# Designing a minibinder against a PemK/MazF family toxin

The target is a type II toxin-antitoxin system PemK/MazF family toxin from the Bacillus cereus group.

Target sequence: MRRFKRGQIVKFLQSDTARYAIVIQNNTGNRFAPTLVVVECEAMGVGKEKVTVNKKVYSVDCHKLFTIDKSRVKKIITMVDSKEMKSINQAIVDTYMQPKMRRFVFAKLGHEDLLGSEQTKDRPVLLLEEFEKDGQEAALVALMTSKKNKNKLDTHIVFEKGEGGLEEKSVCMFEQIKLISKKQIVREIGVCPMQRMQQTMRAFAVSVGVKKPAV

Starting binder: DEAKERLKYVGFSEKDAEILVKKLTDEEIEQVIREMKIYDNEGIEKLIKILPSEEAKKLLKSYL

Modelled complex:
């Protein structure tokens, strides 16, 4: 069983292609979650931040932030230098910690990270950011579930039935972040209420390790 | 104790996680953790059908 730590660079597989990413998830999640929140490193990317992997410099675009199953990790390569990590932390804050109105949307989600199903499923998600990735319109979303949650995590926000147009009580899981095509957005559900803004920003910040979880 | 914390991380209360650790094998605990992080209930419902512990089945159903 691998011990993951924030700041590690990992090699993981997407299909049969090896990719590199930095673990940005808080270390409590790194220990106990089945998943990692990461930001991708690319040799030929447009990101402003830089990290060195095997004596080669890679670009980091903080929009390429997502959750991977720990089983996809092939190798822990090295630790990001402290100066590089400080710069990456600041870029994450600058990108995602801006106060703004966010929306709940209904999205078709694939099965690459799902067990026991081979069909896409439509489900509510919280739309975090929209941007262009590799010439395509993309969206970053936090996943939601209607399963009951009897352990309050700092990365979870419980929204009540009817809140923001949600049809049922739902838990938004900020440790479950997915990068999707905007074409997967089926329709808008409603606006995440403004009184929830600080909670959502804190839950995100805890998930990506720029704020510590409550003890 | 590590297994309990891992179960809590996917939404189980401390008491329920303690029960699951006692009633499930290590392999069953891994499957529960995988299926609880998935939005839909298809996978967890299939898993529940094959679990031998009736107490664990009842507990898991209470989360659906």
């Amino acid at each position: 069983m691998r011990r993951f730590k924030r700041g590690q660079i990992v090699k993981f597989l997407q299909s049969d292609t090896a990719r590199y990413a930095i673990v940005i998830q808080n270390n409590t999640g790194n220990r106990f979650a089945p998943t990692l929140v990461v930001v991708e490193c690319e040799a030929m990317g447009v990101g402003k931040e830089k990290v060195t992997v095997n004596k080669k410099v890679y670009s980091v675009d903080c929009h390429k932030l997502f959750t991977i199953d720990k089983s996809r990790v092939k190798k822990i390569i090295t630790m990001v230098d402290s100066k590089e990590m400080k710069s990456i932390n600041q870029a994450i804050v600058d990108t995602y910690m801006q106060p703004k109105m966010r929306r709940f949307v209904f999205a078709k989600l694939g099965h690459e990270d799902l067990l026991g199903s081979e069909q896409t499923k439509d489900r509510p998600v919280l739309l975090l950011e929209e941007f262009e990735k590799d010439g395509q319109e993309a969206a970053l979303v936090a996943l939601m579930t209607s399963k009951k949650n009897k352990n309050k995590l700092d990365t979870h926000i419980v929204f009540e039935k009817g809140e923001g147009g949600l049809e049922e009580k739902s838990v938004c899981m900020f440790e479950q972040i997915k990068l999707i095509s905007k074409k997967q957005i089926v329709r808008e559900i409603g606006v995440c209420p403004m009184q929830r803004m600080q909670q959502t920003m804190r839950a995100f910040a805890v998930s990506v390790g720029v704020k510590k979880p409550a003890v | 104790d590590e297994a309990k914390e891992r179960l809590k991380y996917v939404g189980f209360s401390e008491k329920d996680a303690e029960i699951l650790v006692k009633k499930l094998t290590d392999e069953e605990i891994e499957q529960v953790i995988r299926e609880m992080k998935i939005y839909d209930n298809e996978g967890i419902e299939k898993l529940i059908k094959i679990l031998p512990s009736e107490e664990a089945k009842k507990l898991l159903k209470s989360y659906l």

All structures and outcomes here are computed predictions, not experimental measurements.

## Lys37→His

What is the expected effect of Lys37→His, in the binder's third helix? It is predicted to enhance binding.

Lys37 rests against the target's Pro34 and Thr35 and forms a salt bridge with its Asp69. Histidine keeps the packing, gives up the salt bridge and makes a backbone hydrogen bond to target Gln176. The binder also shifts: its Met36 gains a backbone hydrogen bond to target Lys150, while its Glu2 and Gly11 lose contacts. The benefit may therefore lie in the new fit as a whole. This design becomes the baseline.

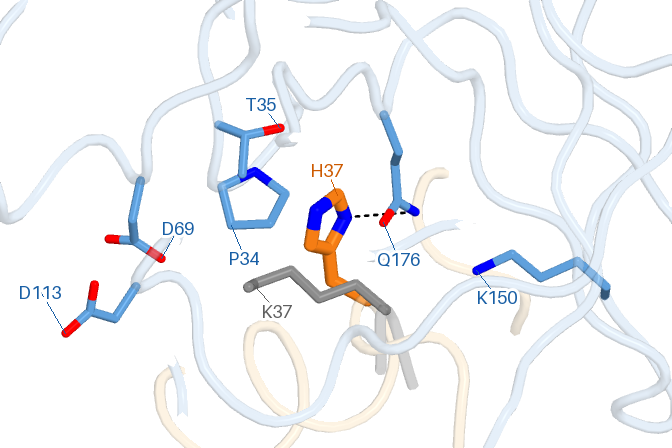
Lys37→His, with the old side chain in gray, the new one in orange, and target residues including Pro34, Thr35, Asp69 and Gln176 in blue. In every panel, a dashed line is a polar contact in that particular model; the discussion ignores those that don't recur across predictions.

## Arg6→Val

Would Arg6→Val, in the first helix, cost the binder some of its binding? Yes, binding is predicted to weaken.

Arginine reaches the target's Met1 and Phe32, whereas the shorter valine touches only Phe32. Lost reach may be the cause, and valine's branched shape is also less at home in a helix. Arg6 stays.

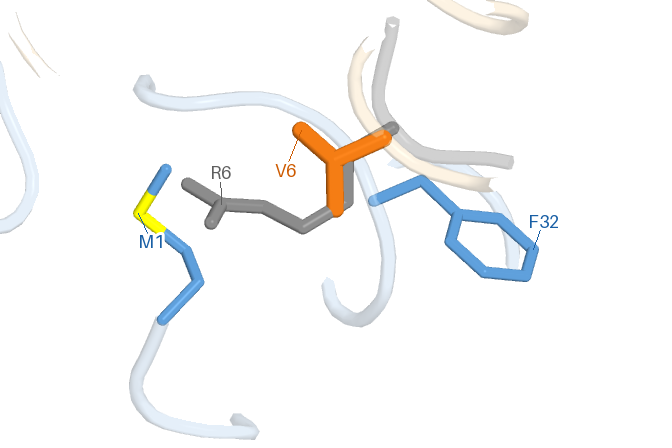
Arg6→Val beside target Met1 and Phe32.

## Glu35→His

How does Glu35→His, in the third helix, alter the interaction? The modelled interaction is enhanced.

Glutamate only grazes target Lys147, and histidine has no lasting partner, so direct contacts do not explain the gain. The binder does settle differently, which suggests an indirect effect. Its Arg34 takes over from Ile33 against target Pro34. Its Met36 meets target Asn149 and trades a backbone hydrogen bond with Lys150 for one with Asn151, while its His37 loses the bond to target Gln176. The baseline now carries both His35 and His37.

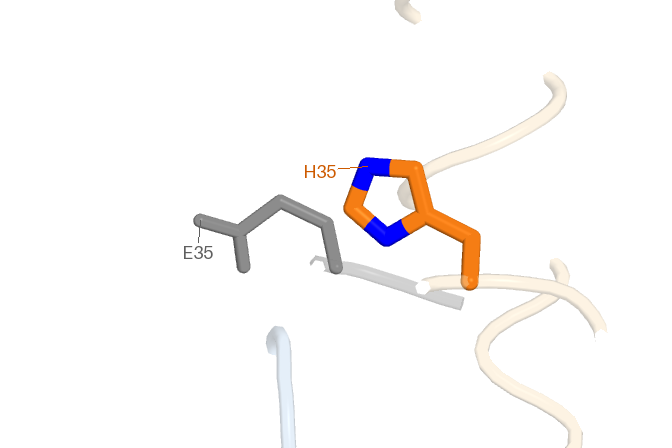
Glu35→His, with no target residue near enough to be drawn.

## Asp40→Arg

Is binding better after Asp40→Arg, in the loop following the third helix? No, it is predicted to be far worse.

In the baseline, Asp40 lies against the target's Gly116 and Ser117, hydrogen bonding to the serine's backbone and side chain. Arginine abandons this site for target Lys147, and the binder moves. A long, positive hydrogen bond donor is probably a poor substitute for a short, negative acceptor. The baseline keeps Asp40.

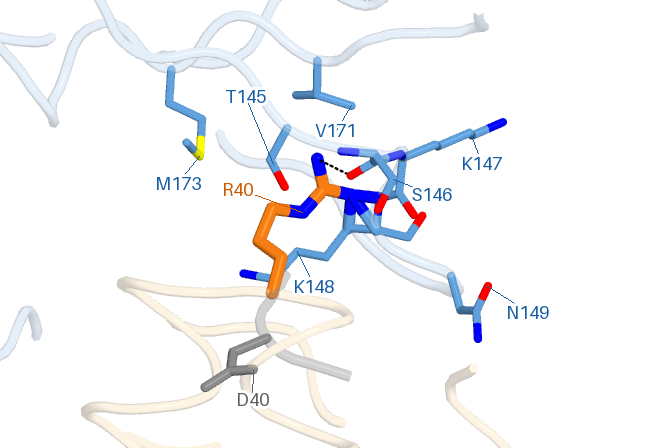
Asp40→Arg with target residues including Thr145, Lys147, Lys148 and Asn149.

## Asp40→Glu

What should we expect from Asp40→Glu at the same loop position? It is expected to diminish binding.

Glutamate keeps the charge but is one carbon longer, and the contacts with target Gly116 and Ser117 disappear. It forms a salt bridge with target Arg123, though it also comes close to the negatively charged Glu118. Charge alone is apparently not enough, and the replacement is dropped.

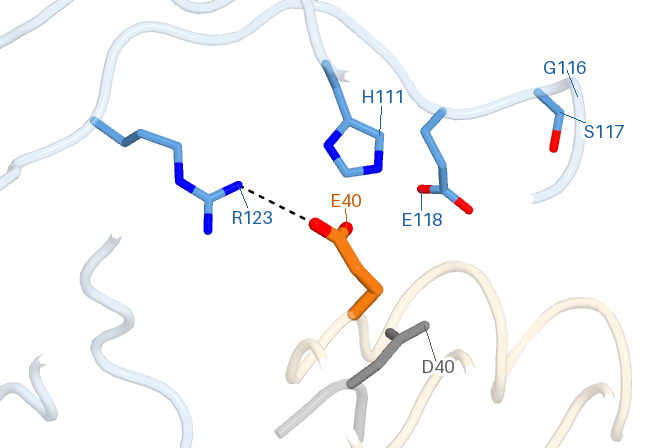
Asp40→Glu with target residues including Gly116, Ser117, Glu118 and Arg123.

## Gly43→Met

Does the binder give up any binding with Gly43→Met, in its fourth helix? Yes, the prediction is a loss.

Glycine only brushes target Ser117, and methionine makes fuller contact with it. Elsewhere, among other changes, binder Ile38 loses its packing against the target's Met173 and Gln176. A greasy side chain on a small polar residue may be poor compensation for that. Gly43 remains.

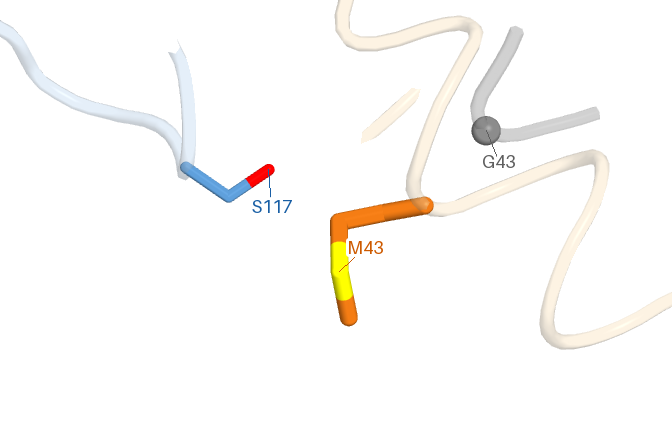
Gly43→Met next to target Ser117.

## Glu42→Tyr

What does Glu42→Tyr, also in the fourth helix, do to the interaction? The computed interaction is diminished.

Glu42 sits against target Ser117, but tyrosine finds no stable contact. The binder's Met36 and His37 also lose their backbone hydrogen bonds to target Asn151. There seems to be no pocket here for an aromatic ring, and Glu42 is kept.

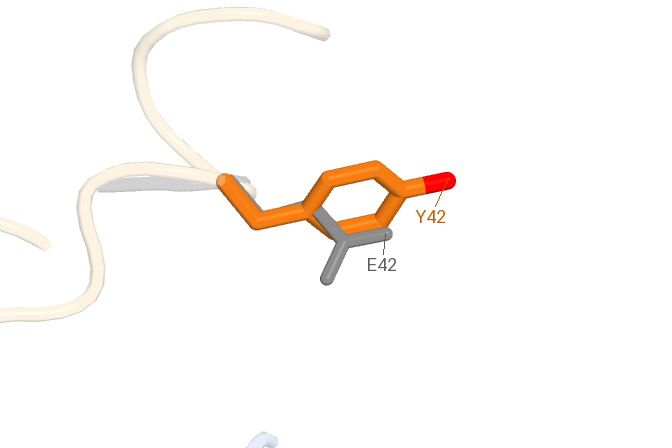
Glu42→Tyr, with the old binder laid onto the new pose and no target residue close enough to show.

## Tyr39→Phe

Does binding improve with Tyr39→Phe, in the loop between the third and fourth helices? No, predicted binding is about the same.

Tyr39 nestles among the target's Thr145, Lys147, Lys148, Asn149, Asn151, His156, Val171 and Met173, and hydrogen bonds to His156. Phenylalanine loses that bond and the Lys148 contact but keeps the rest. The ring probably does most of the work, although new hydrogen bonds from binder His37 could mask a loss. With no clear gain, the baseline retains tyrosine.

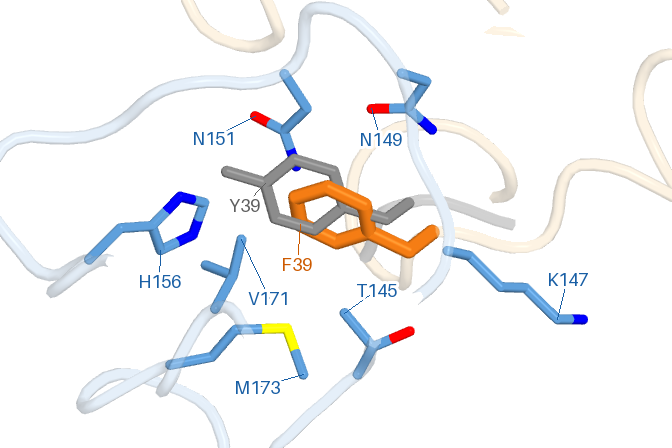
Tyr39→Phe among target residues including Thr145, His156, Val171 and Met173.

## Asp40→Pro

What effect is Asp40→Pro, in the same loop, likely to have? It is predicted to reduce binding.

Proline cannot reproduce aspartate's hydrogen bonds to target Ser117, and it only skims the target's Lys147 and Lys148 as the binder shifts. Whatever stiffness it lends the loop does not appear to repay the missing polar contacts. Asp40 stays.

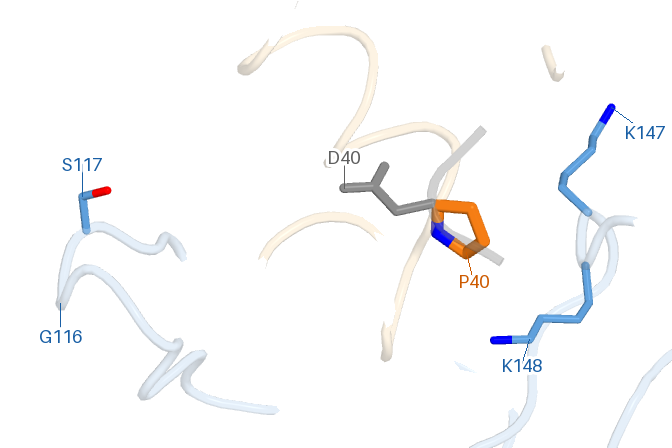
Asp40→Pro with target Gly116, Ser117, Lys147 and Lys148.

## Asn41→Gly

Would Asn41→Gly, at the start of the fourth helix, cost any binding? Yes, and the predicted loss is large.

Asn41 hydrogen bonds to the backbone of target Lys148 and to target Asn149. Glycine has no side chain to do this and makes no consistent contact. The missing bonds are the likely cause, and glycine's flexibility may also loosen the helix. The baseline is unchanged.

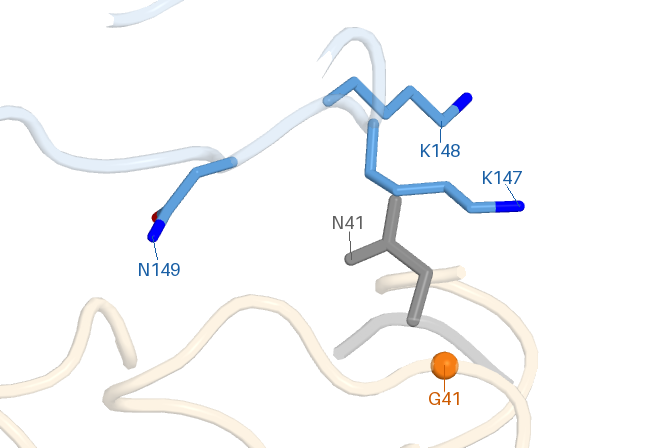
Asn41→Gly beside target Lys147, Lys148 and Asn149.

## Tyr63→Trp

How does the interaction respond to Tyr63→Trp, in the fifth helix? It is predicted to be greatly diminished.

Tyr63 lies along target Lys150, and their backbones share a hydrogen bond. Tryptophan still touches the lysine, but that bond is gone, as are those from binder Met36 and His37 to target Asn151. The bulkier ring may keep the binder from seating closely on this target loop. Tyrosine is retained.

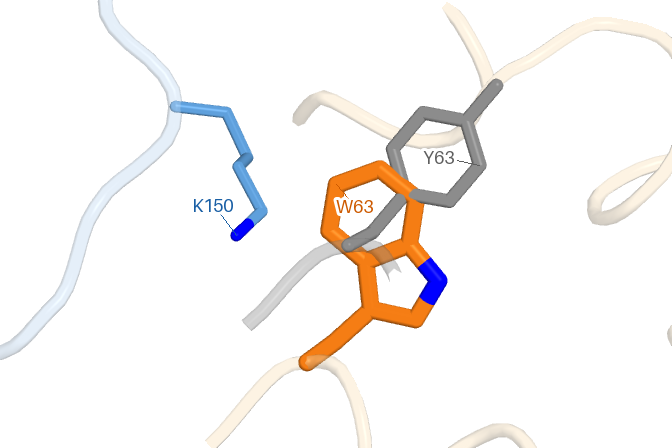
Tyr63→Trp against target Lys150.

## Asp40→Ile

Is binding any better with Asp40→Ile, back in the loop after the third helix? No, computed binding is much worse.

Isoleucine touches target Leu143 in a shifted arrangement, and its hydrocarbon side chain cannot hydrogen bond to target Ser117. Arginine, glutamate, proline and isoleucine all lose the serine contacts and all fare worse, which suggests that this site needs aspartate's particular length and chemistry. Asp40 again stays.

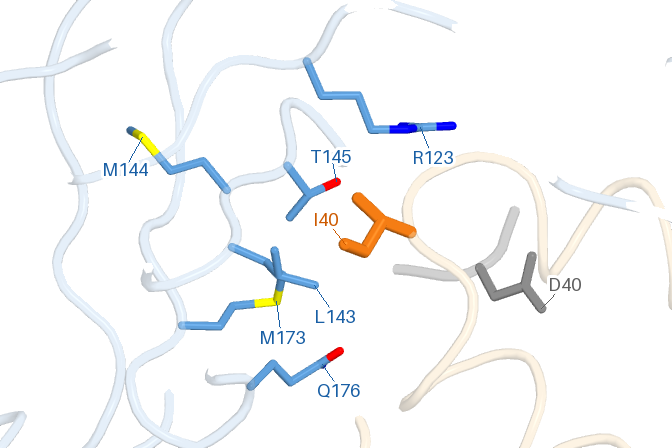
Asp40→Ile, with the old binder laid onto the new pose, near target residues including Arg123, Leu143 and Thr145.

## Glu5→Tyr

What is the expected effect of Glu5→Tyr, in the first helix? It is expected to have essentially no effect on binding.

Both side chains lean on target Phe32, and no other contacts change. Pairing aromatic rings can be favorable, but here a ring seems to offer no more than glutamate's carbon chain does. The baseline keeps Glu5.

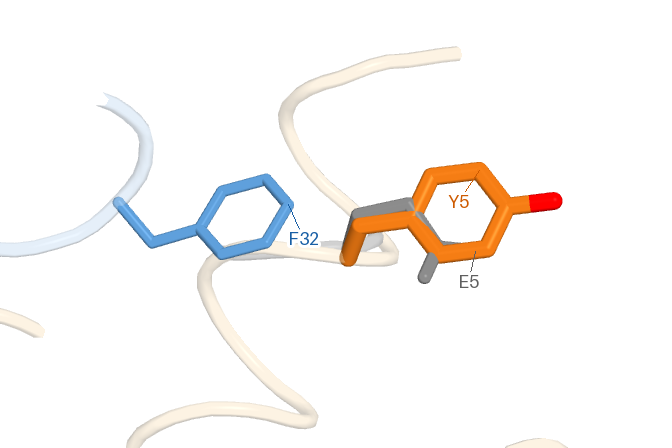
Glu5→Tyr beside target Phe32.

## Tyr9→Phe

Is any binding lost with Tyr9→Phe, one turn further along that helix? Yes, a great deal, according to the prediction.

Tyr9 fits against the target's Thr28, Gly29, Phe32, Ala33 and Leu153. Without the hydroxyl, the Gly29 contact goes. Farther off, binder His37 leaves target Glu175, and binder Ile38 leaves target Met173 and Gln176. The hydroxyl shows no hydrogen bond to the target, so it may help through shape, though the small local change does not fully explain so large a drop. Tyr9 remains.

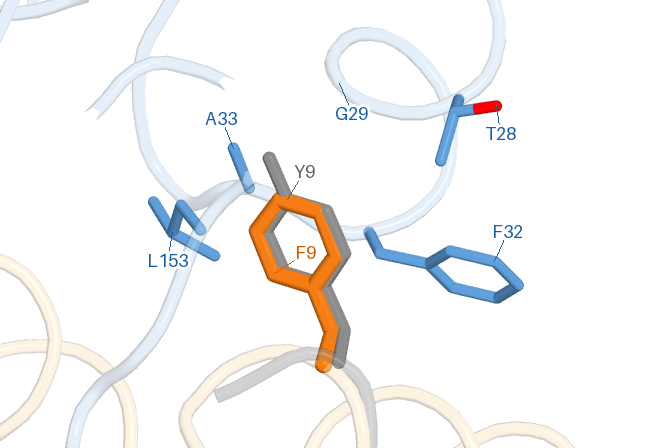
Tyr9→Phe with target Thr28, Gly29, Phe32, Ala33 and Leu153.

## Glu30→Pro

How does Glu30→Pro, in the third helix, change the interaction? The modelled interaction weakens.

Glu30 makes only glancing contact with target Pro34, and proline has no steady partner. Binder Arg34 also comes away from target Pro34, while binder Arg6 ends up near the like charge of target Lys70. Proline may distort the helix and so disturb residues that matter more. The replacement is not carried forward.

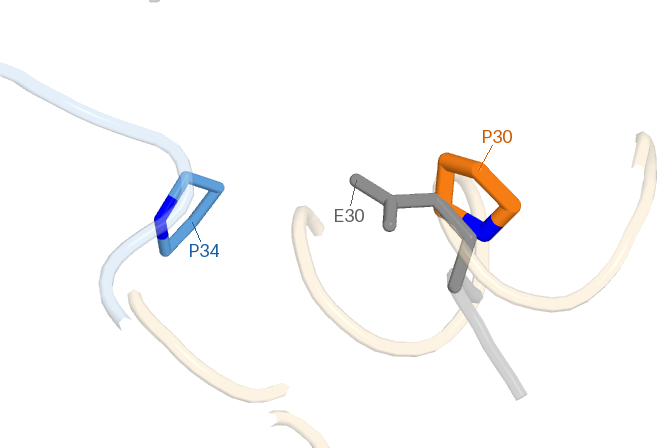
Glu30→Pro near target Pro34.

## His37→Lys

Is binding better after His37→Lys, which restores the original residue in the third helix while keeping His35? No, it is predicted to be far worse.

His37 contacts the target's Pro34 and Glu175 and makes a backbone hydrogen bond to its Asn151. Lysine keeps all of this, adding contact with target Leu153 and a salt bridge to Glu175, so the contacts do not explain the result. Still, histidine beats lysine here whether binder position 35 holds glutamate or histidine, and His37 stays.

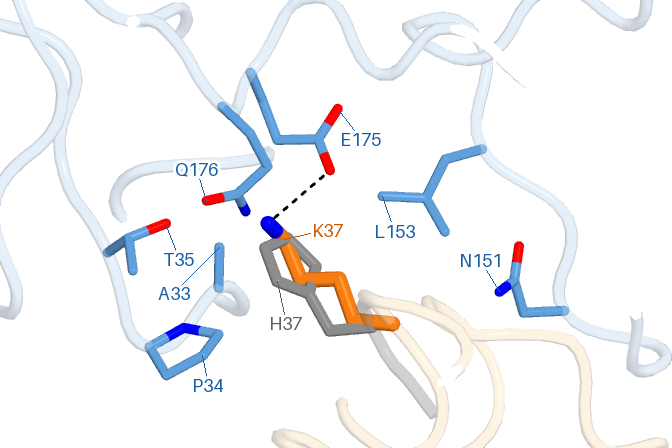
His37→Lys with target residues including Pro34, Asn151, Leu153 and Glu175.

## Tyr63→Phe

What should Tyr63→Phe, in the fifth helix, do to binding? It is expected to diminish it.

Phenylalanine preserves both the packing and the backbone hydrogen bond with target Lys150. The only contact lost is elsewhere, between binder Ile38 and target Met173. Since tryptophan also fares worse, tyrosine's hydroxyl may contribute, though the contacts do not show how. Tyr63 is kept.

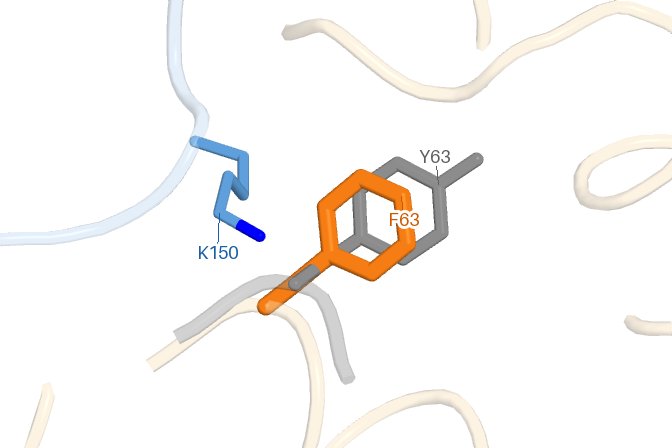
Tyr63→Phe against target Lys150.

## Glu35→His/Lys37→His

The best design overall carries Glu35→His/Lys37→His. It is predicted to bind far better than the starting binder, and its interface is modelled with confidence.

Final binder: DEAKERLKYVGFSEKDAEILVKKLTDEEIEQVIRHMHIYDNEGIEKLIKILPSEEAKKLLKSYL

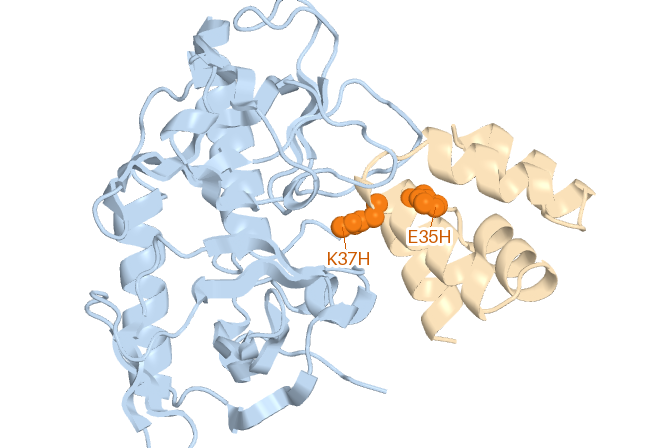
The whole final complex, with the target in pale blue, the binder in pale orange, and the binder's His35 and His37 side chains as orange spheres.

## What this target wants from a binder

The predictions favor a binder whose residues 36 to 42 combine close packing with precisely placed hydrogen bonds. Met36 and His37 bond through their backbones to target Asn151, and Ile38 lies against target Leu115, Met173 and Gln176. Position 39 suits an aromatic ring, either tyrosine or phenylalanine. Short polar side chains are favored next: aspartate at 40 for target Ser117, and asparagine at 41 for target Lys148 and Asn149. Histidine is preferred to lysine at 37 and, apparently indirectly, to glutamate at 35.

Outside this stretch, the predictions favor tyrosine at binder position 9, against the patch around target Phe32, and at 63, along target Lys150. Phenylalanine is not an equal substitute at either. Arginine does better than valine at position 6, while position 5 accepts glutamate or tyrosine.

The changes to avoid, on these predictions, are extra bulk at binder positions 42, 43 and 63, proline at 30 or 40, and replacements that remove the hydrogen bonds of Asp40 or Asn41. A new salt bridge is no guarantee either: Glu40 and the restored Lys37 each form one, and both are predicted to weaken binding.